Scientist: The binder covers an acidic surface with an aromatic patch near the C-terminus of its target, the glycine cleavage system H protein from Desulfuromonadales.

The target sequence is: MEIPEELLYTEEHLWLLVEGDTATIGVSEYLQEDLEELTSVELPQTGDLLELGSPMATAESINTLFDFYAPLTGEVLEINDALEDSPEWLHHSPYEDGWLLRMKIEVSAELEDLLESDDYQDFIDGF

The starting design, an 89-residue helical minibinder, is: SEEIEEVERELRELKERYQREFRRLFRRLVEEIGSEEAYEEFMRDPKNLPRILDTTLTREQREKLYRLMRRYWRQKKKLKRRLRRLRRR

Predicted complex (target, then binder):
């Protein structure tokens, strides 16, 4: 399983690419088997204000809902519109085409709680 | 090199202390919901931990564990940065 070193991670399997005061958010490869056979992905809207820990996105398969909660506080700058027609990108291309959204980082202190790649690896290994 | 060895010792001690605290808290949480089997499953194969967290505990219970983990990660990050600086010398 790939865990890109340049990304940050959460315990709920989101990855974040931090570039200046913005973050691109997606779902790590760890969930790829759980995200097979998705029928839809629901995203927030550009301009929405996310609060840390609030509901952010939902992925749905025939019998399962996957809830994703905001890893940071800030405004949604862009969403991946391709996921409406191609939810399978979450599974097939988690780190490239399968991103969820980009947001502004309004509370930089929240970055301190995110996991670097080696810490995320330790977490998923059960340390 | 003596300073490097001291930081490496501190990292090991931090990890050991964290593991004890985590196991104690995790066991208590699964006992609250009557799922001692979840604790045994974790001890048998720790790689099951993320799945057990997602499928067995409530989000409120997971957040208690996440706060403990985040405290550990912050302390570990500080020591890792110090180690990197010492190794550049």
């Amino acid at each position: 399983m790939e865990i890109p070193e340049e990304l940050l991670y959460t315990e709920e399997h989101l990855w974040l690419l931090v570039e200046g005061d913005t973050a691109t958010i997606g779902v790590s490869e760890y969930l790829q088997e759980d995200l097979e056979e998705l029928t839809s992905v629901e995203l927030p809207q550009t301009g929405d204000l996310l609060e840390l820990g609030s509901p952010m996105a939902t992925a749905e398969s025939i019998n399962t809902l996957f809830d994703f909660y905001a890893p940071l506080t800030g405004e949604v700058l862009e969403i991946n519109d391709a996921l409406e027609d191609s939810p399978e990108w979450l599974h097939h291309s988690p780190y490239e085409d399968g991103w969820l959204l980009r947001m502004k980082i309004e509370v930089s202190a929240e970055l301190e709680d995110l996991l670097e790649s080696d810490d995320y690896q330790d977490f998923i290994d059960g340390f | 090199s003596e300073e490097i060895e001291e930081v490496e010792r501190e990292l090991r001690e931090l990890k050991e202390r964290y593991q004890r605290e985590f196991r104690r808290l995790f066991r208590r949480l699964v006992e609250e919901i009557g799922s001692e089997e979840a604790y045994e499953e974790f001890m048998r194969d720790p790689k099951n931990l993320p799945r057990i967290l997602d499928t067995t505990l409530t989000r409120e219970q997971r957040e208690k564990l996440y706060r403990l983990m985040r405290r550990y990660w912050r302390q570990k990050k500080k020591l890792k940065r110090r180690l990197r600086r010492l190794r550049r010398r």

How do they meet?

Colleague: Binder helix 3 lies against target F123 through G126. Helix 4 reaches target F123 and F127 with hydrophobic side chains, and the surrounding carboxylates with lysines and arginines. Every structure and change in binding here is predicted, not measured. Each variant is compared with the parent sequence, the best design up to that point.

Scientist: Take L53V with K77R. Binder L53, in helix 3, rests on target F123, and K77, in helix 4, hydrogen-bonds to the backbone of target L114. What happens?

Colleague: The modelled interface deteriorates sharply, and the binder has no reliable placement. Valine may be too short to reach F123, but this variant cannot separate the two substitutions.

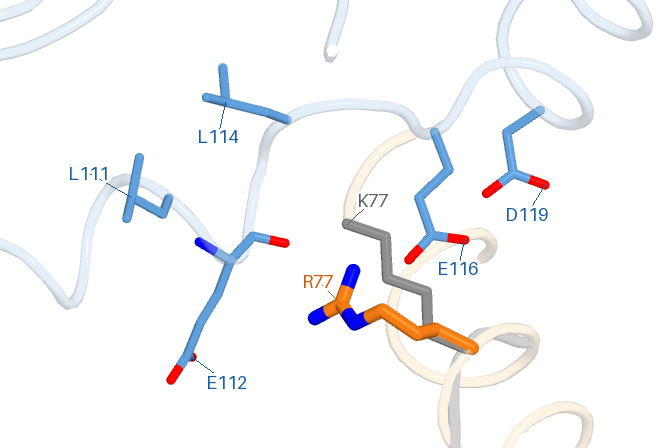
K77R overlaid on the parent's pose, with the old side chain gray, the new one orange, and target residues including L114, E116 and D119 blue. These views use one predicted model apiece and draw its polar contacts as dashes; the text goes by what most predictions agree on, which may be fewer bonds.

Scientist: What about Y66R? This helix 4 tyrosine lies against target E11 and E12.

Colleague: A large deterioration follows, with no dependable binding mode. Arginine looks like a natural partner for glutamates, but the ring's packing apparently matters more than added charge.

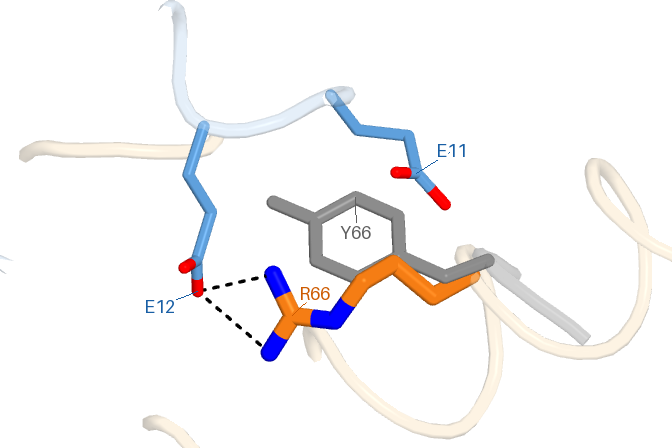
Y66R beside target E11 and E12.

Scientist: Suppose K77R is paired with K76Q. Binder K76 forms salt bridges with target D119 and D122, next to K77's backbone hydrogen bond.

Colleague: The modelled interface deteriorates badly, leaving the pose uncertain. Neutral glutamine cannot keep those salt bridges, a plausible cause, though it is not isolated here.

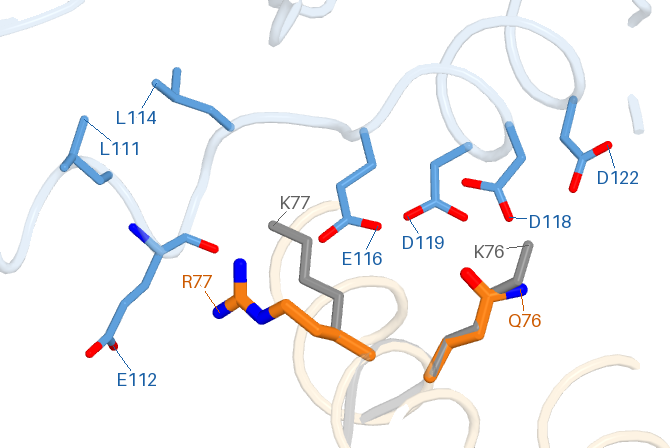
K76Q and K77R overlaid on the parent's pose, near target L114, D119 and D122.

Scientist: And Y18E with L49V? Binder Y18, in helix 1, contacts target F127, while L49, in helix 3, only grazes target F123 and G126.

Colleague: The deterioration is again severe, and no trustworthy pose emerges. Trading a ring for a carboxylate near an acidic target could be costly, as could shortening the leucine.

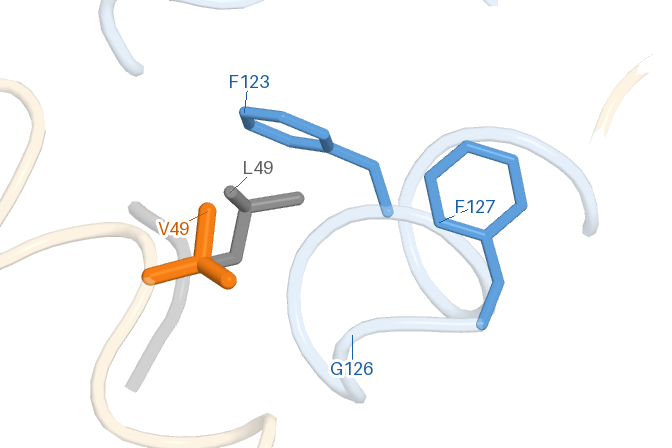
L49V overlaid on the parent's pose, near target F123, G126 and F127.

Scientist: Binder W73, in helix 4, sits against target L115, D119 and F127. What does W73F do?

Colleague: It improves the modelled interface, and this variant becomes the parent sequence. Phenylalanine keeps the same partners. Binder L49 settles onto target G126, and binder K77 exchanges its backbone hydrogen bond for a salt bridge with target E116. The smaller ring may let the helices seat more comfortably.

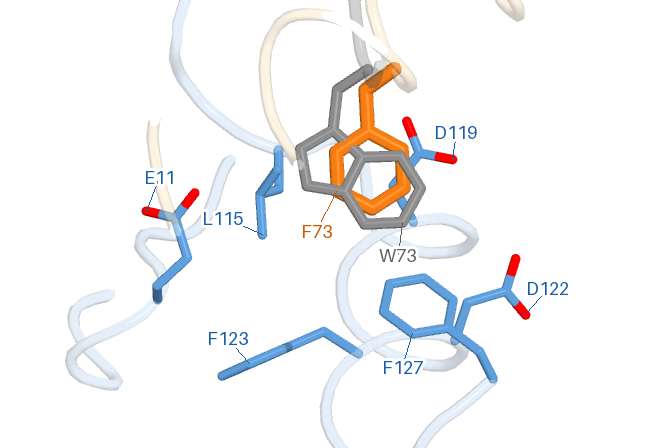
W73F among target L115, D119, F123 and F127.

Scientist: Consider Y66K, F73R and R74K together. Binder Y66 touches target E11 and E12, F73 has the contacts just described, and R74 pairs with target D113.

Colleague: The modelled interface deteriorates greatly, with no convincing docked arrangement. Losing both rings is the likely problem, in keeping with Y66R, although the individual effects are unresolved.

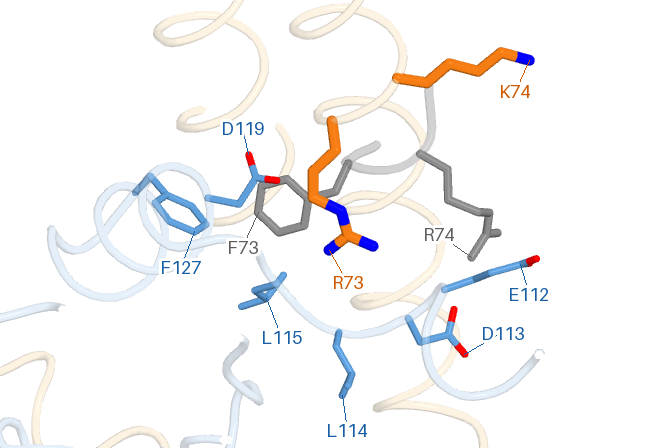
F73R and R74K near target D113, L115, D119 and F127.

Scientist: What if F73I alone replaces that ring against target L115, D119 and F127?

Colleague: The modelled interface holds about level, so F73 stays. Isoleucine retains only the D119 contact. Binder Y66 gains a hydrogen bond to target E12 and packing against target F123, while binder R59 loses its salt bridge to E12. Gains and losses may cancel.

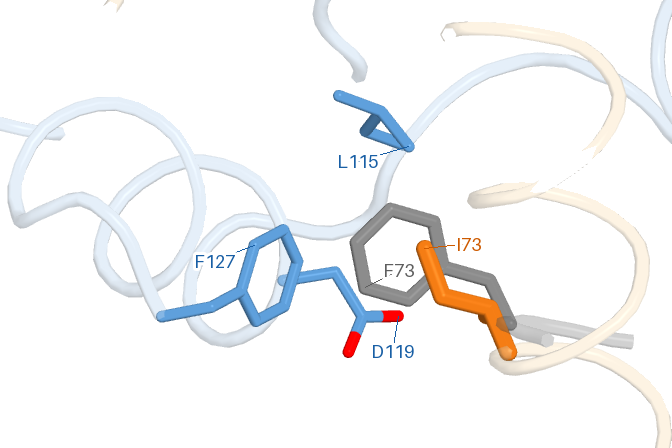
F73I beside target L115, D119 and F127.

Scientist: How about L49F with K76A? Binder L49 now rests on target F123 and G126, and K76 still pairs with target D119 and D122.

Colleague: This time the modelled interface deteriorates. F49 keeps F123 but not G126, and A76 makes no lasting contact. Binder K80 picks up target D119, apparently too little compensation. Either substitution could be responsible.

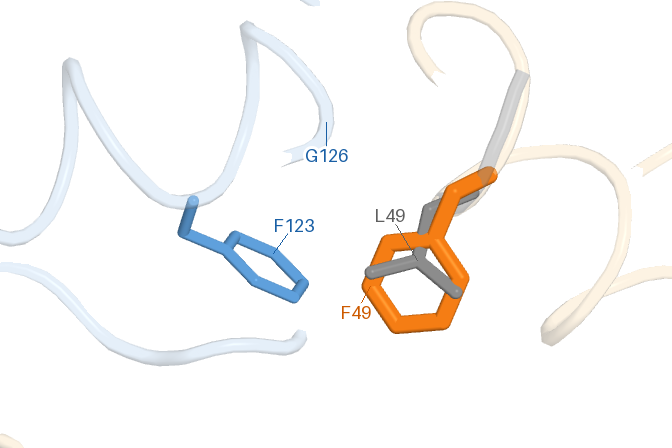
L49F beside target F123 and G126.

Scientist: Farther along helix 4, binder K80 forms a salt bridge with target D118. What follows from K80N?

Colleague: The modelled interface is essentially unchanged, and the parent sequence is kept. Asparagine has no stable partner, which suggests that this peripheral salt bridge contributes little.

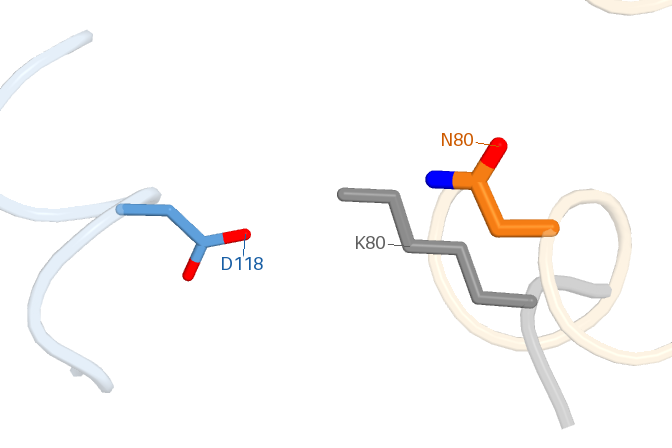
K80N beside target D118.

Scientist: Take M69L with R85E, both in helix 4. Binder M69 touches target F123, and R85 has no regular contact with the target.

Colleague: The modelled interface improves greatly, and both substitutions are carried forward. L69 contacts target F123 and F127. Binder Q19 and F22 now pack against F127 in place of Y18 and F73, and Q19 also hydrogen-bonds to its backbone. Branched leucine may organize a snugger pocket for that ring, though an indirect contribution from R85E cannot be excluded.

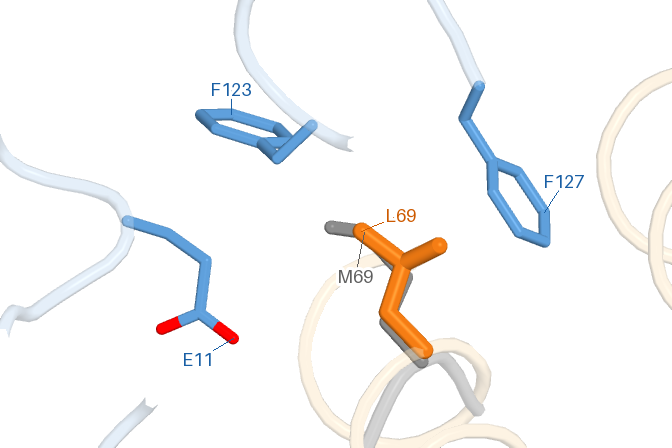
M69L near target E11, F123 and F127.

Scientist: What about K47F with R62L? Binder K47, in helix 3, leans on target D125, and R62, in helix 4, pairs with target E12.

Colleague: There is a steep deterioration in the modelled interface, and the binder shifts. F47 lies on target F123 and G126, while L62 hardly reaches E12. Binder F22, L49 and P50 lose their contacts with target F127, G126 and Y30, respectively. The new ring may displace existing packing just as a charged anchor disappears.

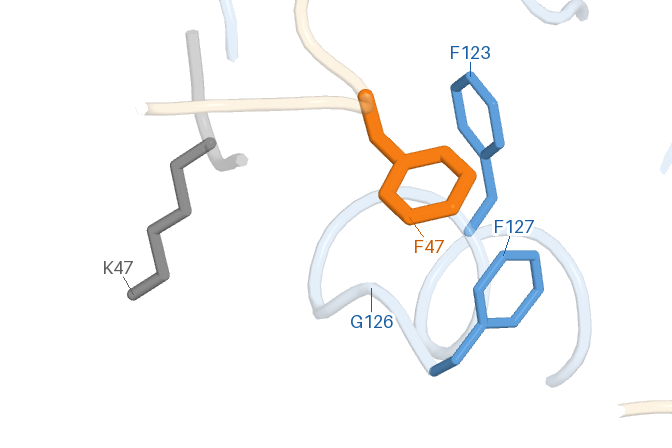
K47F near target F123, G126 and F127, with the parent binder overlaid on the variant's pose.

Scientist: And K77R by itself? In this parent sequence, the lysine just brushes target E116.

Colleague: The modelled interface neither improves nor deteriorates appreciably, so lysine remains. Arginine hydrogen-bonds to the backbone of target E112, lies against E116 and pairs with D119, but exposed polar contacts may offer little net gain. This also hints that L53V and K76Q caused the earlier losses, although the parent sequence was different then.

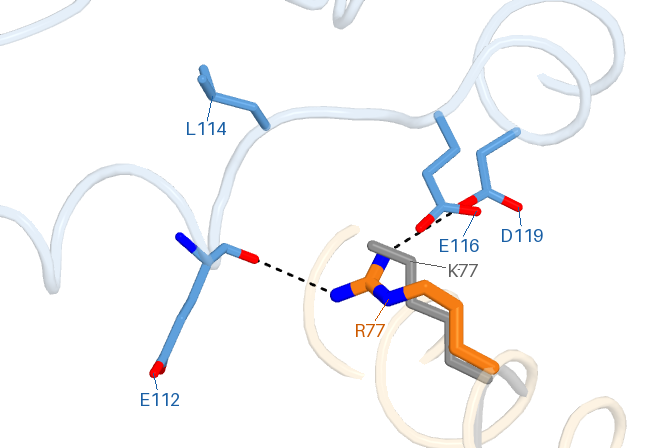
K77R among target E112, L114, E116 and D119.

Scientist: Consider F42Y with N48A. Binder F42, in helix 2, sits on target G126, and N48, in helix 3, has no consistent target partner.

Colleague: The modelled interface improves, and both join the parent sequence. Y42 keeps the packing and adds a hydrogen bond to the G126 backbone. At target E12, a hydrogen bond from binder Y66 appears as the R59 salt bridge goes. The added hydroxyl is a likely reason for the gain, but alanine may also stabilize its helix.

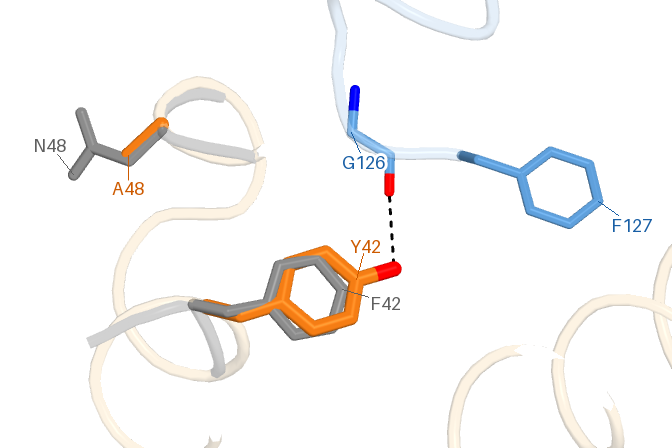
F42Y and N48A with target G126 and F127.

Scientist: What happens with Y72R and F73W? In helix 4, binder Y72 contacts target F127, and F73 now touches target L115 and D119.

Colleague: Together they make the modelled interface deteriorate. R72 has no persistent contact, W73 keeps the phenylalanine's partners, and binder L49 leaves target F123. Removing a ring from beside F127 probably hurts, and tryptophan was already the less favored residue at 73.

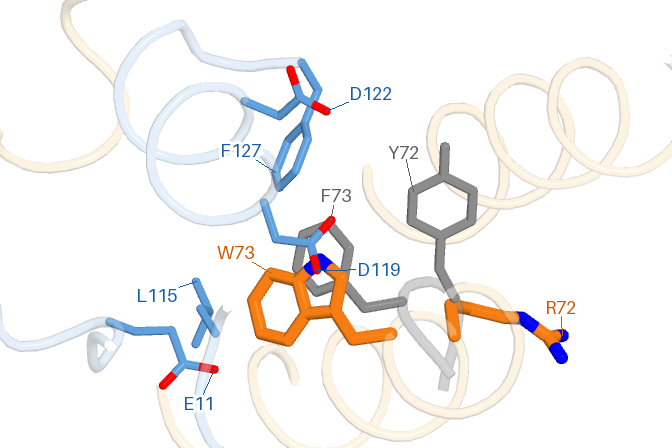
Y72R and F73W near target L115, D119, D122 and F127.

Scientist: And R23F with F73R? Binder R23, in helix 1, only skims target F127, while F73 rests on target L115 and D119.

Colleague: Here too the modelled interface deteriorates. F23 finds no firm contact. R73 keeps the packing and adds a salt bridge to target E11, but binder R62 and Y66 lose their polar bonds to target E12, even as R59 regains one. Binder L49 also loses target F123. The new charge may disturb the neighboring network, though R23F could contribute.

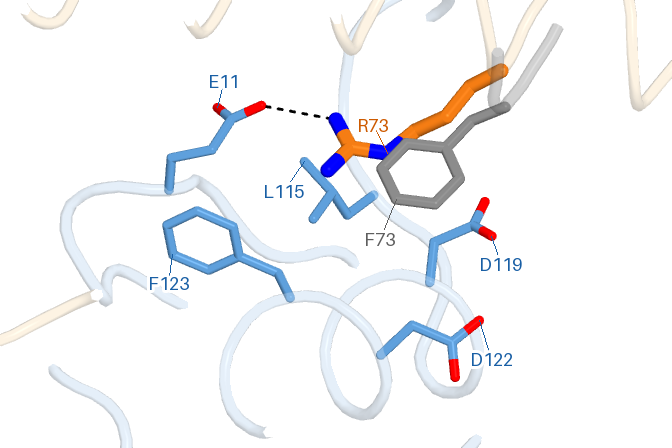
F73R among target E11, L115 and D119.

Scientist: What about E63M, R71K and R74K in helix 4? Binder E63 and R71 have no sustained target contacts, and R74 pairs with target D113.

Colleague: The modelled interface improves, and all three are kept. K74 preserves the salt bridge and also lies against target E112. Binder R59 regains target E12, while R62 and Y66 lose it. These contacts do not clearly explain the gain. Removing E63, which is near E12 in the starting design, might ease repulsion.

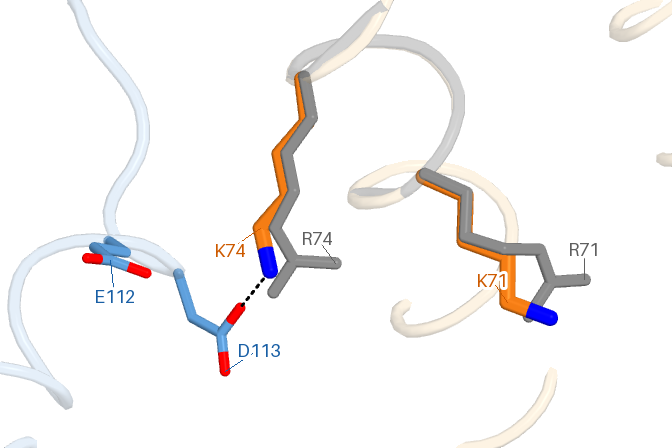
R74K and R71K with target E112 and D113.

Scientist: Which design is best overall?

Colleague: That variant, whose modelled interface is confidently placed and greatly improved over the start. It carries F42Y, N48A, E63M, M69L, R71K, W73F, R74K and R85E.

Its sequence is: SEEIEEVERELRELKERYQREFRRLFRRLVEEIGSEEAYEEYMRDPKALPRILDTTLTREQRMKLYRLLRKYFKQKKKLKRRLRELRRR

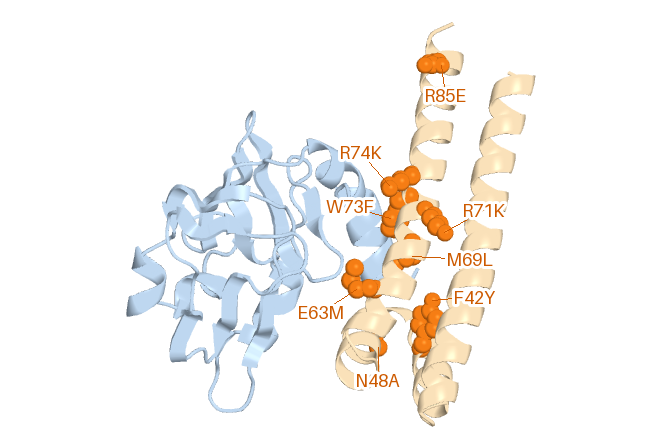
The final complex, with the target pale blue, the binder pale orange, and side chains that differ from the start as orange spheres.

Scientist: So what does this target want from a binder?

Colleague: The predictions favor a hydrophobic cradle for target F123 and F127, built from binder F22, L49, P50, L53, Y66, L69 and Y72, with Q19 and Y42 hydrogen-bonding to the target's C-terminal backbone. At binder position 73, they prefer phenylalanine to tryptophan and tolerate isoleucine. Around this core, they favor positive side chains at binder 59, 70, 74 and 76 facing target carboxylates, while 77 accepts lysine or arginine and the charge at 80 seems dispensable.

They disfavor replacing Y66 with arginine. Less certainly, because the substitutions come in combinations, they also disfavor charging the other interface rings, shortening L53, neutralizing K76 or putting a ring at 47. Even on this acidic surface, extra positive charge is not predicted to make up for lost packing.